User: The target is large ribosomal subunit protein uL24 from Finegoldia magna.

Target sequence: MKIKNGDTVIVISGKDKGKTGNVIEVLAKKNKVVVEGVNIVTKHQKANGRGVESGLIKKEAPIDVSNVMYYDAKNKKGTRLGYKFEDGKKVRFMKSNNETIK

Starting minibinder: SVEEKILRFLKKREKKLYRKAKRIFEKKKRSKEDYVELYRNLYRLSTKYGQYKSKVKIYEEFRKLYREFVKQ

In silico complex, binder last:
Amino acid sequence: MKIKNGDTVIVISGKDKGKTGNVIEVLAKKNKVVVEGVNIVTKHQKANGRGVESGLIKKEAPIDVSNVMYYDAKNKKGTRLGYKFEDGKKVRFMKSNNETIK
Amino acid sequence: SVEEKILRFLKKREKKLYRKAKRIFEKKKRSKEDYVELYRNLYRLSTKYGQYKSKVKIYEEFRKLYREFVKQ
């Protein structure tokens, strides 16, 4: 998976299409990511133990990585990513303009 | 303040995260990466069993703080 924690991504399909946000978790084995402010659902939290309150929380649920693209803020557009070698190191680059991501 | 509420909650329950959050909140100039790191940790905290009303409130308060930061 080329998308990493901390990347800015844009949602390209579904109900949140057009939203941008930072990736806060990557679930690589499931091909899913959690993006701040995206796919907000209400979760019912179960009480655990005597005297512990249960409640409702609104928080981000994972989305399939195919629903997002890396967001090139400079050009205000989503871009696909590739790998290349620079100084013997494998780095990510934006396919839209061949710029390396640090 | 929201930052004081977050720190007060974490000091009692999450010492490692408390130290990290305190270090970040004490910076004169904070990065987006600082806020994303806290977001991830508080998101994970909100997922754990042993739910208290204050856990939910702290996560939601932090999301407000984050949204204000990114609007600047």

Advisor: Every structure and effect on binding here is a computed best guess, not a measurement.

User: Judge the design with Q to K at position 51 of the binder: does binding drop?

Advisor: No, predicted binding holds steady, so the start remains the running best. This loop glutamine rests against the target's Q45, while lysine finds no lasting partner, suggesting that the contact adds little here.

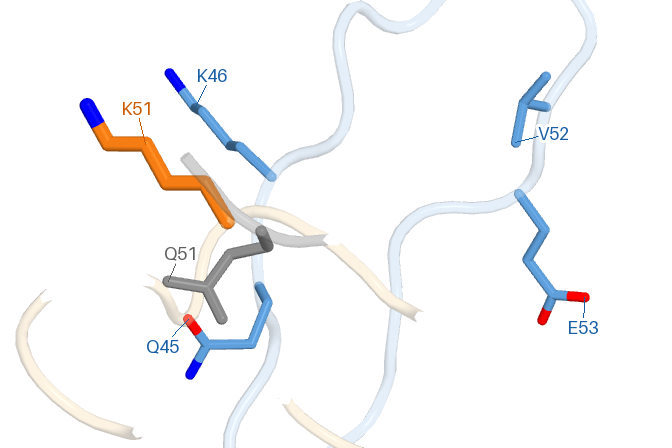
Q to K at position 51, with the old side chain gray, the new one orange, and target Q45, K46, V52 and E53 blue. The close-ups each come from a single predicted structure, whose polar contacts are dashed; a bond that most other predictions lack is treated as absent in the text.

User: Is R to V at position 40, with Y to L at position 59, an upgrade?

Advisor: No, a large predicted downgrade. In the binder, R40 on helix 3 lies against target I24, while Y59 on helix 4 contacts target K59 and hydrogen-bonds to E60. Neither replacement side chain can hydrogen-bond, but the complex cannot be modelled reliably, and either mutation could be responsible.

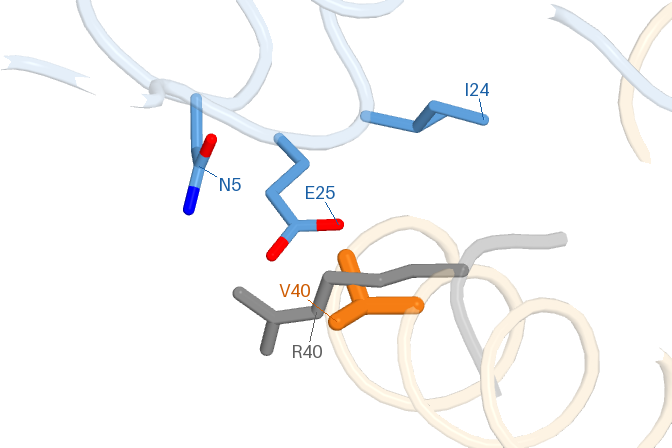
R to V at position 40, beside target N5, I24 and E25.

User: Determine whether K to T at position 32, with Y to H at position 66, retains, exceeds or falls short of the running best's binding.

Advisor: It falls short in the prediction. On helix 3, K32 hydrogen-bonds to target T8 and leans on N22, whereas the shorter threonine only grazes G6 and N22. On helix 4, histidine keeps tyrosine's partners, target N22 and E36. Binder R44 also stops packing against target E25. Lost reach at 32 may matter, though neither mutation is tested alone.

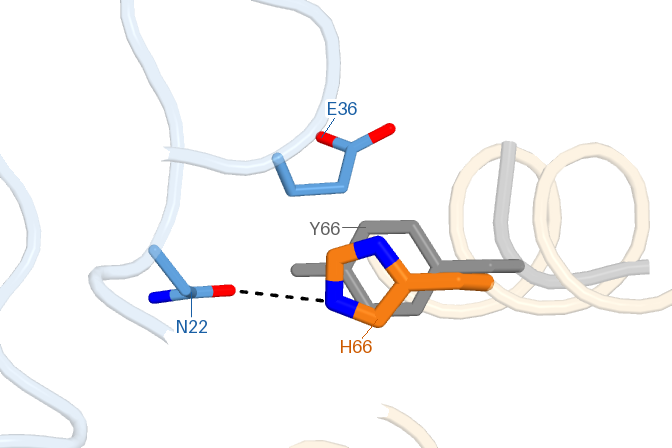
Y to H at position 66, beside target N22 and E36.

User: Evaluate the effect of Y to W at position 43 on affinity.

Advisor: Predicted affinity increases, making this the running best. The helix 3 tyrosine lies across target I24, V34, K59 and E60. Tryptophan trades packing on E60 for E25, keeps the hydrogen bond to E60's backbone, and adds one from its own backbone to K59. Its larger ring plausibly covers the hydrophobic I24 and V34 better, although binder R44 loses its packing against target E25.

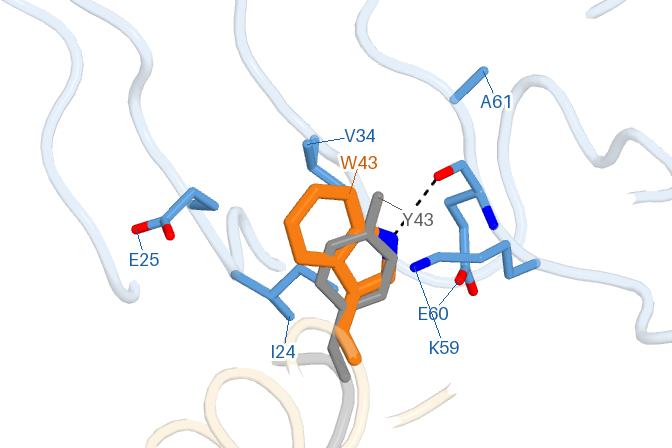
Y to W at position 43, among target I24, E25, V34, K59 and E60.

User: Take T to D at position 47, Q to K at position 51 and V to Q at position 70: does binding drop?

Advisor: No, it is expected to hold steady, and none is kept. On helix 3, aspartate replaces threonine's contacts with target K43 and K46 by salt bridges to K43 and K59. Binder Q70, on helix 4, gains a hydrogen bond to target E36 where valine had no partner. Binder K51 only brushes target K46 and N48, whereas glutamine sat against N48 and V52. Gains and losses may cancel.

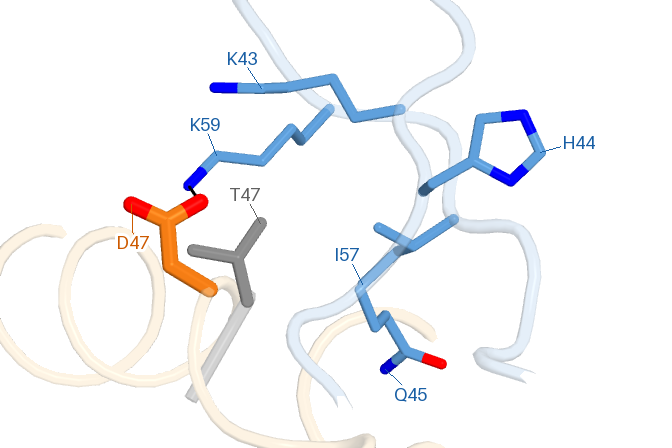
T to D at position 47, near target K43, Q45 and K59.

User: Is Y to K at position 39, with Q to K at position 51, an upgrade?

Advisor: No, a steep computed downgrade, with no dependable bound arrangement. Binder Y39, on helix 3, spans target I24, E36 and E60 and hydrogen-bonds to E60, while Q51 meets target N48 and V52. Losing the ring seems the likelier cause, but this pair cannot establish that.

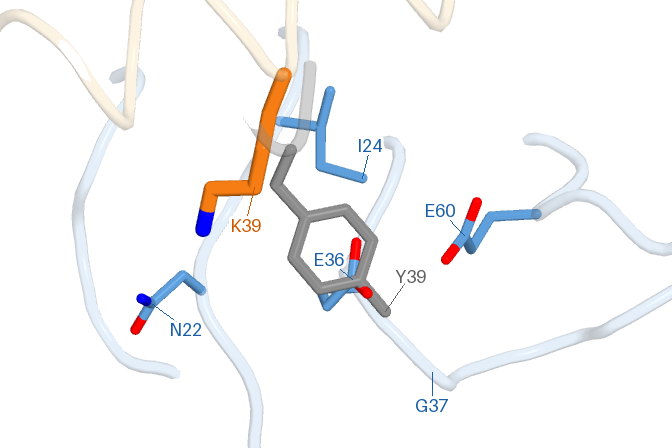
Y to K at position 39, near target I24, E36 and E60.

User: Does K to M at position 22, with T to D at position 47, retain, exceed or fall short of the running best's binding?

Advisor: It retains it, as modelled, so the running best stands. Binder position 22, on helix 2, has no stable contact either way. D47 exchanges threonine's contacts with target K43 and K46 for a salt bridge to K59, and binder Y49 reaches target I57. Again, pairing charges here brings no evident benefit.

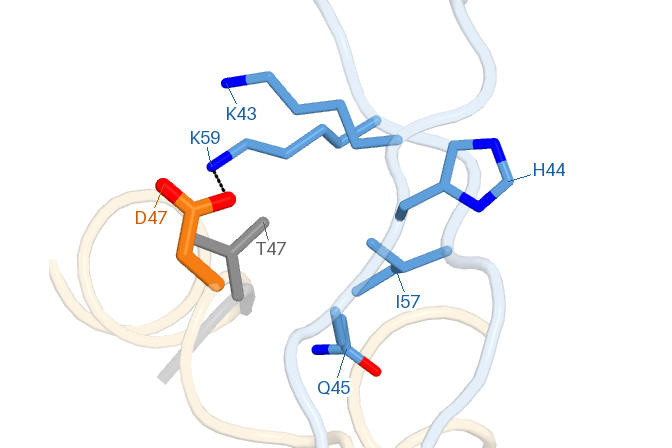
T to D at position 47, near target K43, I57 and K59.

User: Evaluate the effect on affinity of Y to K at position 39 alone.

Advisor: Predicted affinity decreases sharply, and the binder can no longer be placed with confidence. Lysine might seem suited to the target's acidic E36 and E60, but this site apparently needs tyrosine's broad ring against I24, its hydrogen bond to E60, or both.

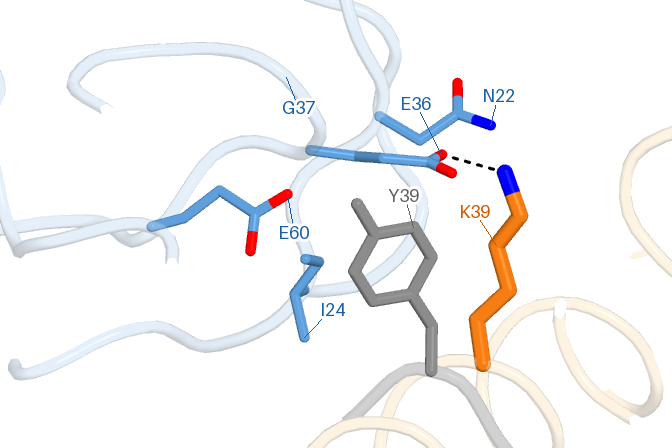
Y to K at position 39, beside target N22, I24, E36 and E60.

User: Is K to R at position 29, with L to G at position 65, an upgrade?

Advisor: Yes, a predicted upgrade, and both join W43 in the running best. Neither loop position 29 nor helix 4 position 65 steadily touches the target before or after, so direct contacts do not explain it. Elsewhere, binder V36 shifts from target N22 to G6, binder R67 gains a hydrogen bond to target T20's backbone, and binder R63 loses its salt bridge to target E60.

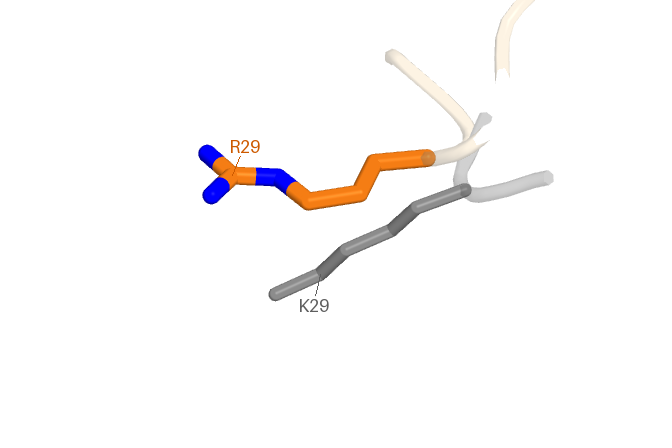
K to R at position 29, with no target residue near enough to draw.

User: Judge Y to W at position 35, Q to K at position 51 and R to S at position 63: does binding drop?

Advisor: Yes, modelled binding drops steeply. On helix 4, R63 reaches target I40 and hydrogen-bonds to K58's backbone, and the short serine does neither. Position 51 trades packing on target N48 for glancing contacts, while position 35, on helix 3, stays unengaged. Binder Y66's packing on target N22 and R67's bond to target T20 also go. Helix 4 may be loosening, though no single mutation can be blamed.

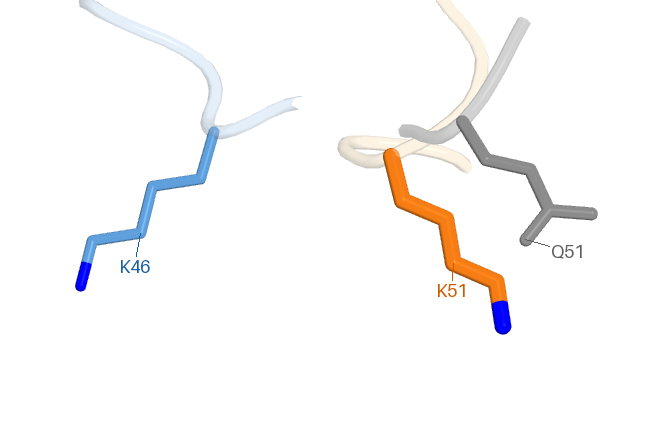
Q to K at position 51 near target K46, with the old binder overlaid on the new pose.

User: Determine how K to G at position 53, with R to N at position 67, compares with the running best.

Advisor: Its predicted binding falls far short. Both sit on helix 4. R67 forms a salt bridge with target E36 and bonds to T20's backbone, whereas the shorter, neutral asparagine merely skims E36. Binder position 53 has no lasting contact either way, but glycine could weaken the helix. Other contacts rearrange too, so the cause is uncertain.

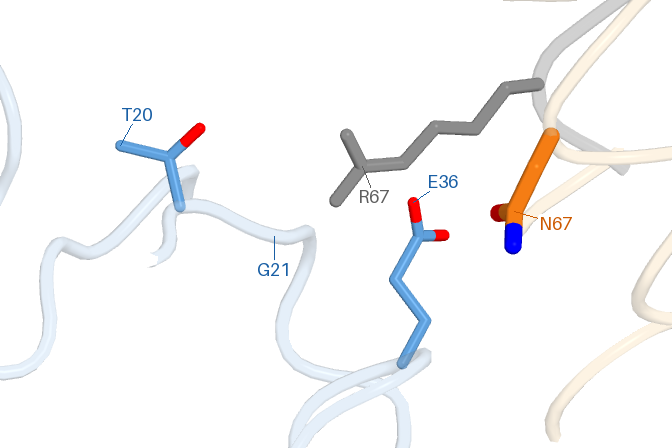
R to N at position 67, beside target T20, G21 and E36.

User: Evaluate Y to K at position 39, Q to K at position 51 and Y to F at position 66 together.

Advisor: Computed affinity decreases greatly. No trustworthy complex emerges, so the new contacts are unknown. Removing binder Y39 from target I24, E36 and E60 is probably enough, since lysine there has the same effect alone.

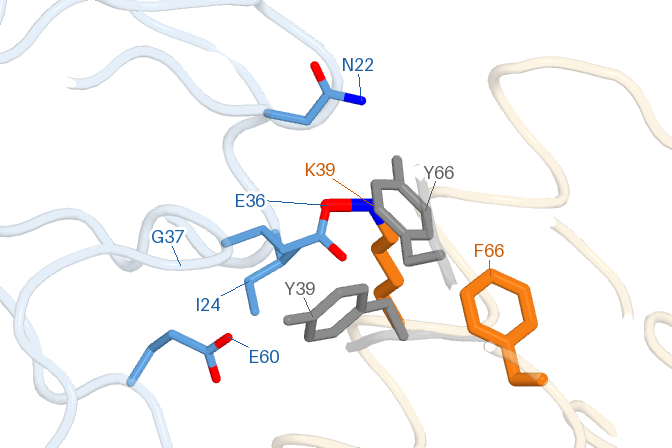
Y to K at position 39 and Y to F at position 66, near target N22, I24, E36 and E60.

User: Is S to Y at position 46, with Q to L at position 51, an upgrade?

Advisor: No, a large downgrade is predicted. On helix 3, the small S46 hydrogen-bonds to target Q45 and K59. Tyrosine instead spreads over I57, K58 and K59 and bonds to K58's backbone, while position 51 moves from target N48 to Q45. Binder Y59 loses its hold on target I57, so the added bulk may displace useful packing.

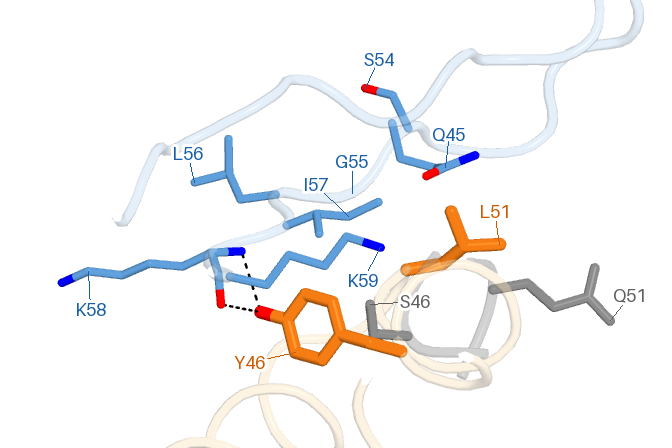
S to Y at position 46 and Q to L at position 51, near target Q45, I57, K58 and K59.

User: Judge Q to K at position 51 alone on the current running best: does binding drop?

Advisor: Yes, predicted binding drops. Glutamine's packing against target N48 disappears and lysine finds no stable substitute, although binder T47 gains packing on target K59. This mutation is neutral in the starting design, so its effect seems to depend on its surroundings.

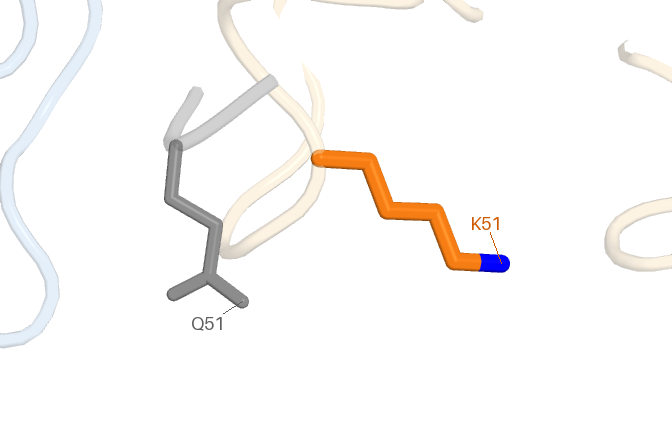
Q to K at position 51, with the old binder overlaid on the new pose and no target residue close enough to show.

User: Determine how Q to K at position 51, K to F at position 55 and Y to F at position 66 together compare with the running best.

Advisor: They exceed its predicted binding, and all three are carried forward. On helix 4, K55 only grazes target Q45, whereas phenylalanine settles against the hydrophobic I57. Position 51 switches from target N48 to Q45. F66 keeps tyrosine's packing on target N22 and E36 without its hydrogen bond. Binder R63 regains its salt bridge to target E60, while W43 loses target K59 and R67 loses target T20. The new nonpolar contact is a plausible reason, but F55 is never tested alone.

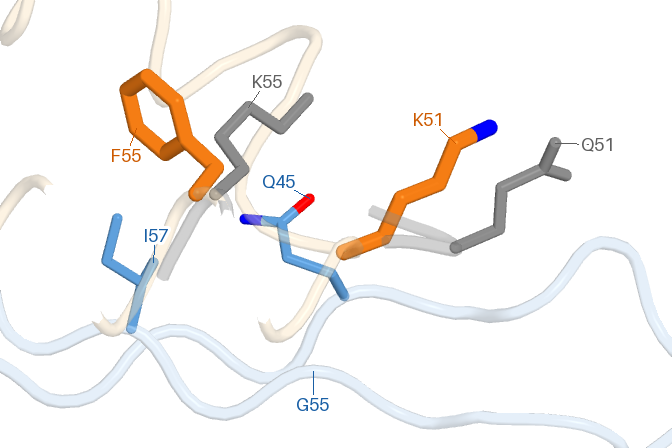
Q to K at position 51 and K to F at position 55 near target Q45, G55 and I57, with the old binder overlaid on the new pose.

User: Evaluate the effect of E to K at position 26, with Y to F at position 35.

Advisor: No discernible effect on affinity is predicted, and neither is kept. These positions, on helices 2 and 3, make no persistent target contact before or after. Binder W43 and S46 gain packing against target K59, without evident benefit.

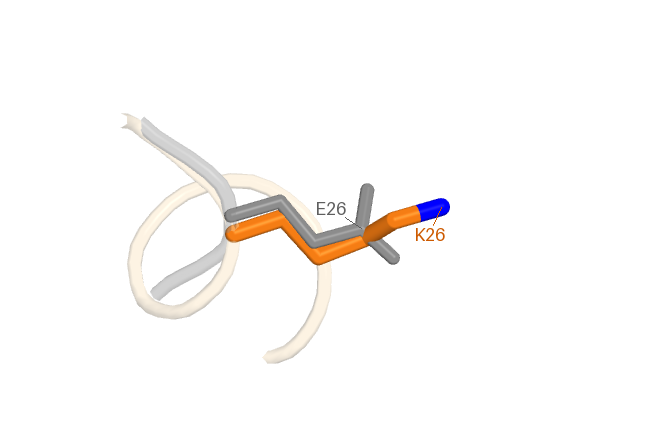
E to K at position 26, with no target residue near enough to draw.

User: Which design is best overall, and what does this target want?

Advisor: The best design is: SVEEKILRFLKKREKKLYRKAKRIFEKKRRSKEDYVELYRNLWRLSTKYGKYKSFVKIYEEFRKGFREFVKQ

It carries R29, W43, K51, F55, G65 and F66. Its interface is confidently modelled, and its predicted binding is far better than the start's.

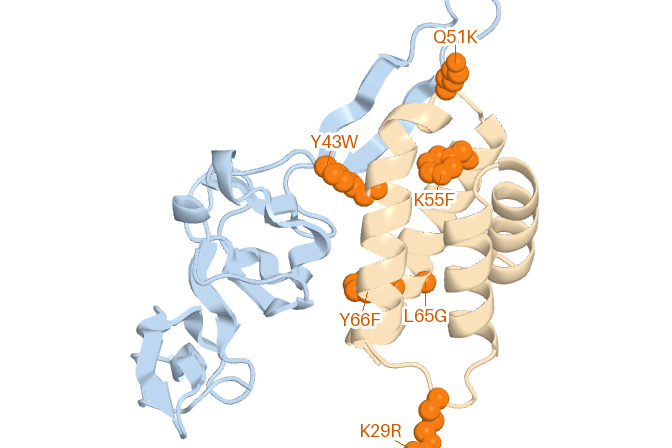
The final complex, with the target pale blue, the binder pale orange and the side chains that differ from the start as orange spheres.

The predictions favor aromatic side chains on binder helices 3 and 4, lying across the target's strands. The clearest evidence is for tyrosine at 39, against target I24, E36 and E60, and tryptophan at 43, over target I24, E25 and V34. Combined mutations suggest, less firmly, F55 and Y59 against target I57, a ring at 66 against target N22 and E36, long arginines at 40, 63 and 67, and a small polar residue at 46.

They argue against lysine at 39 and, more tentatively, against bulk at 46 or shortening those arginines. Extra salt bridges from position 47 show no predicted gain, and lysine at 51 appears in an improved design only alongside other mutations.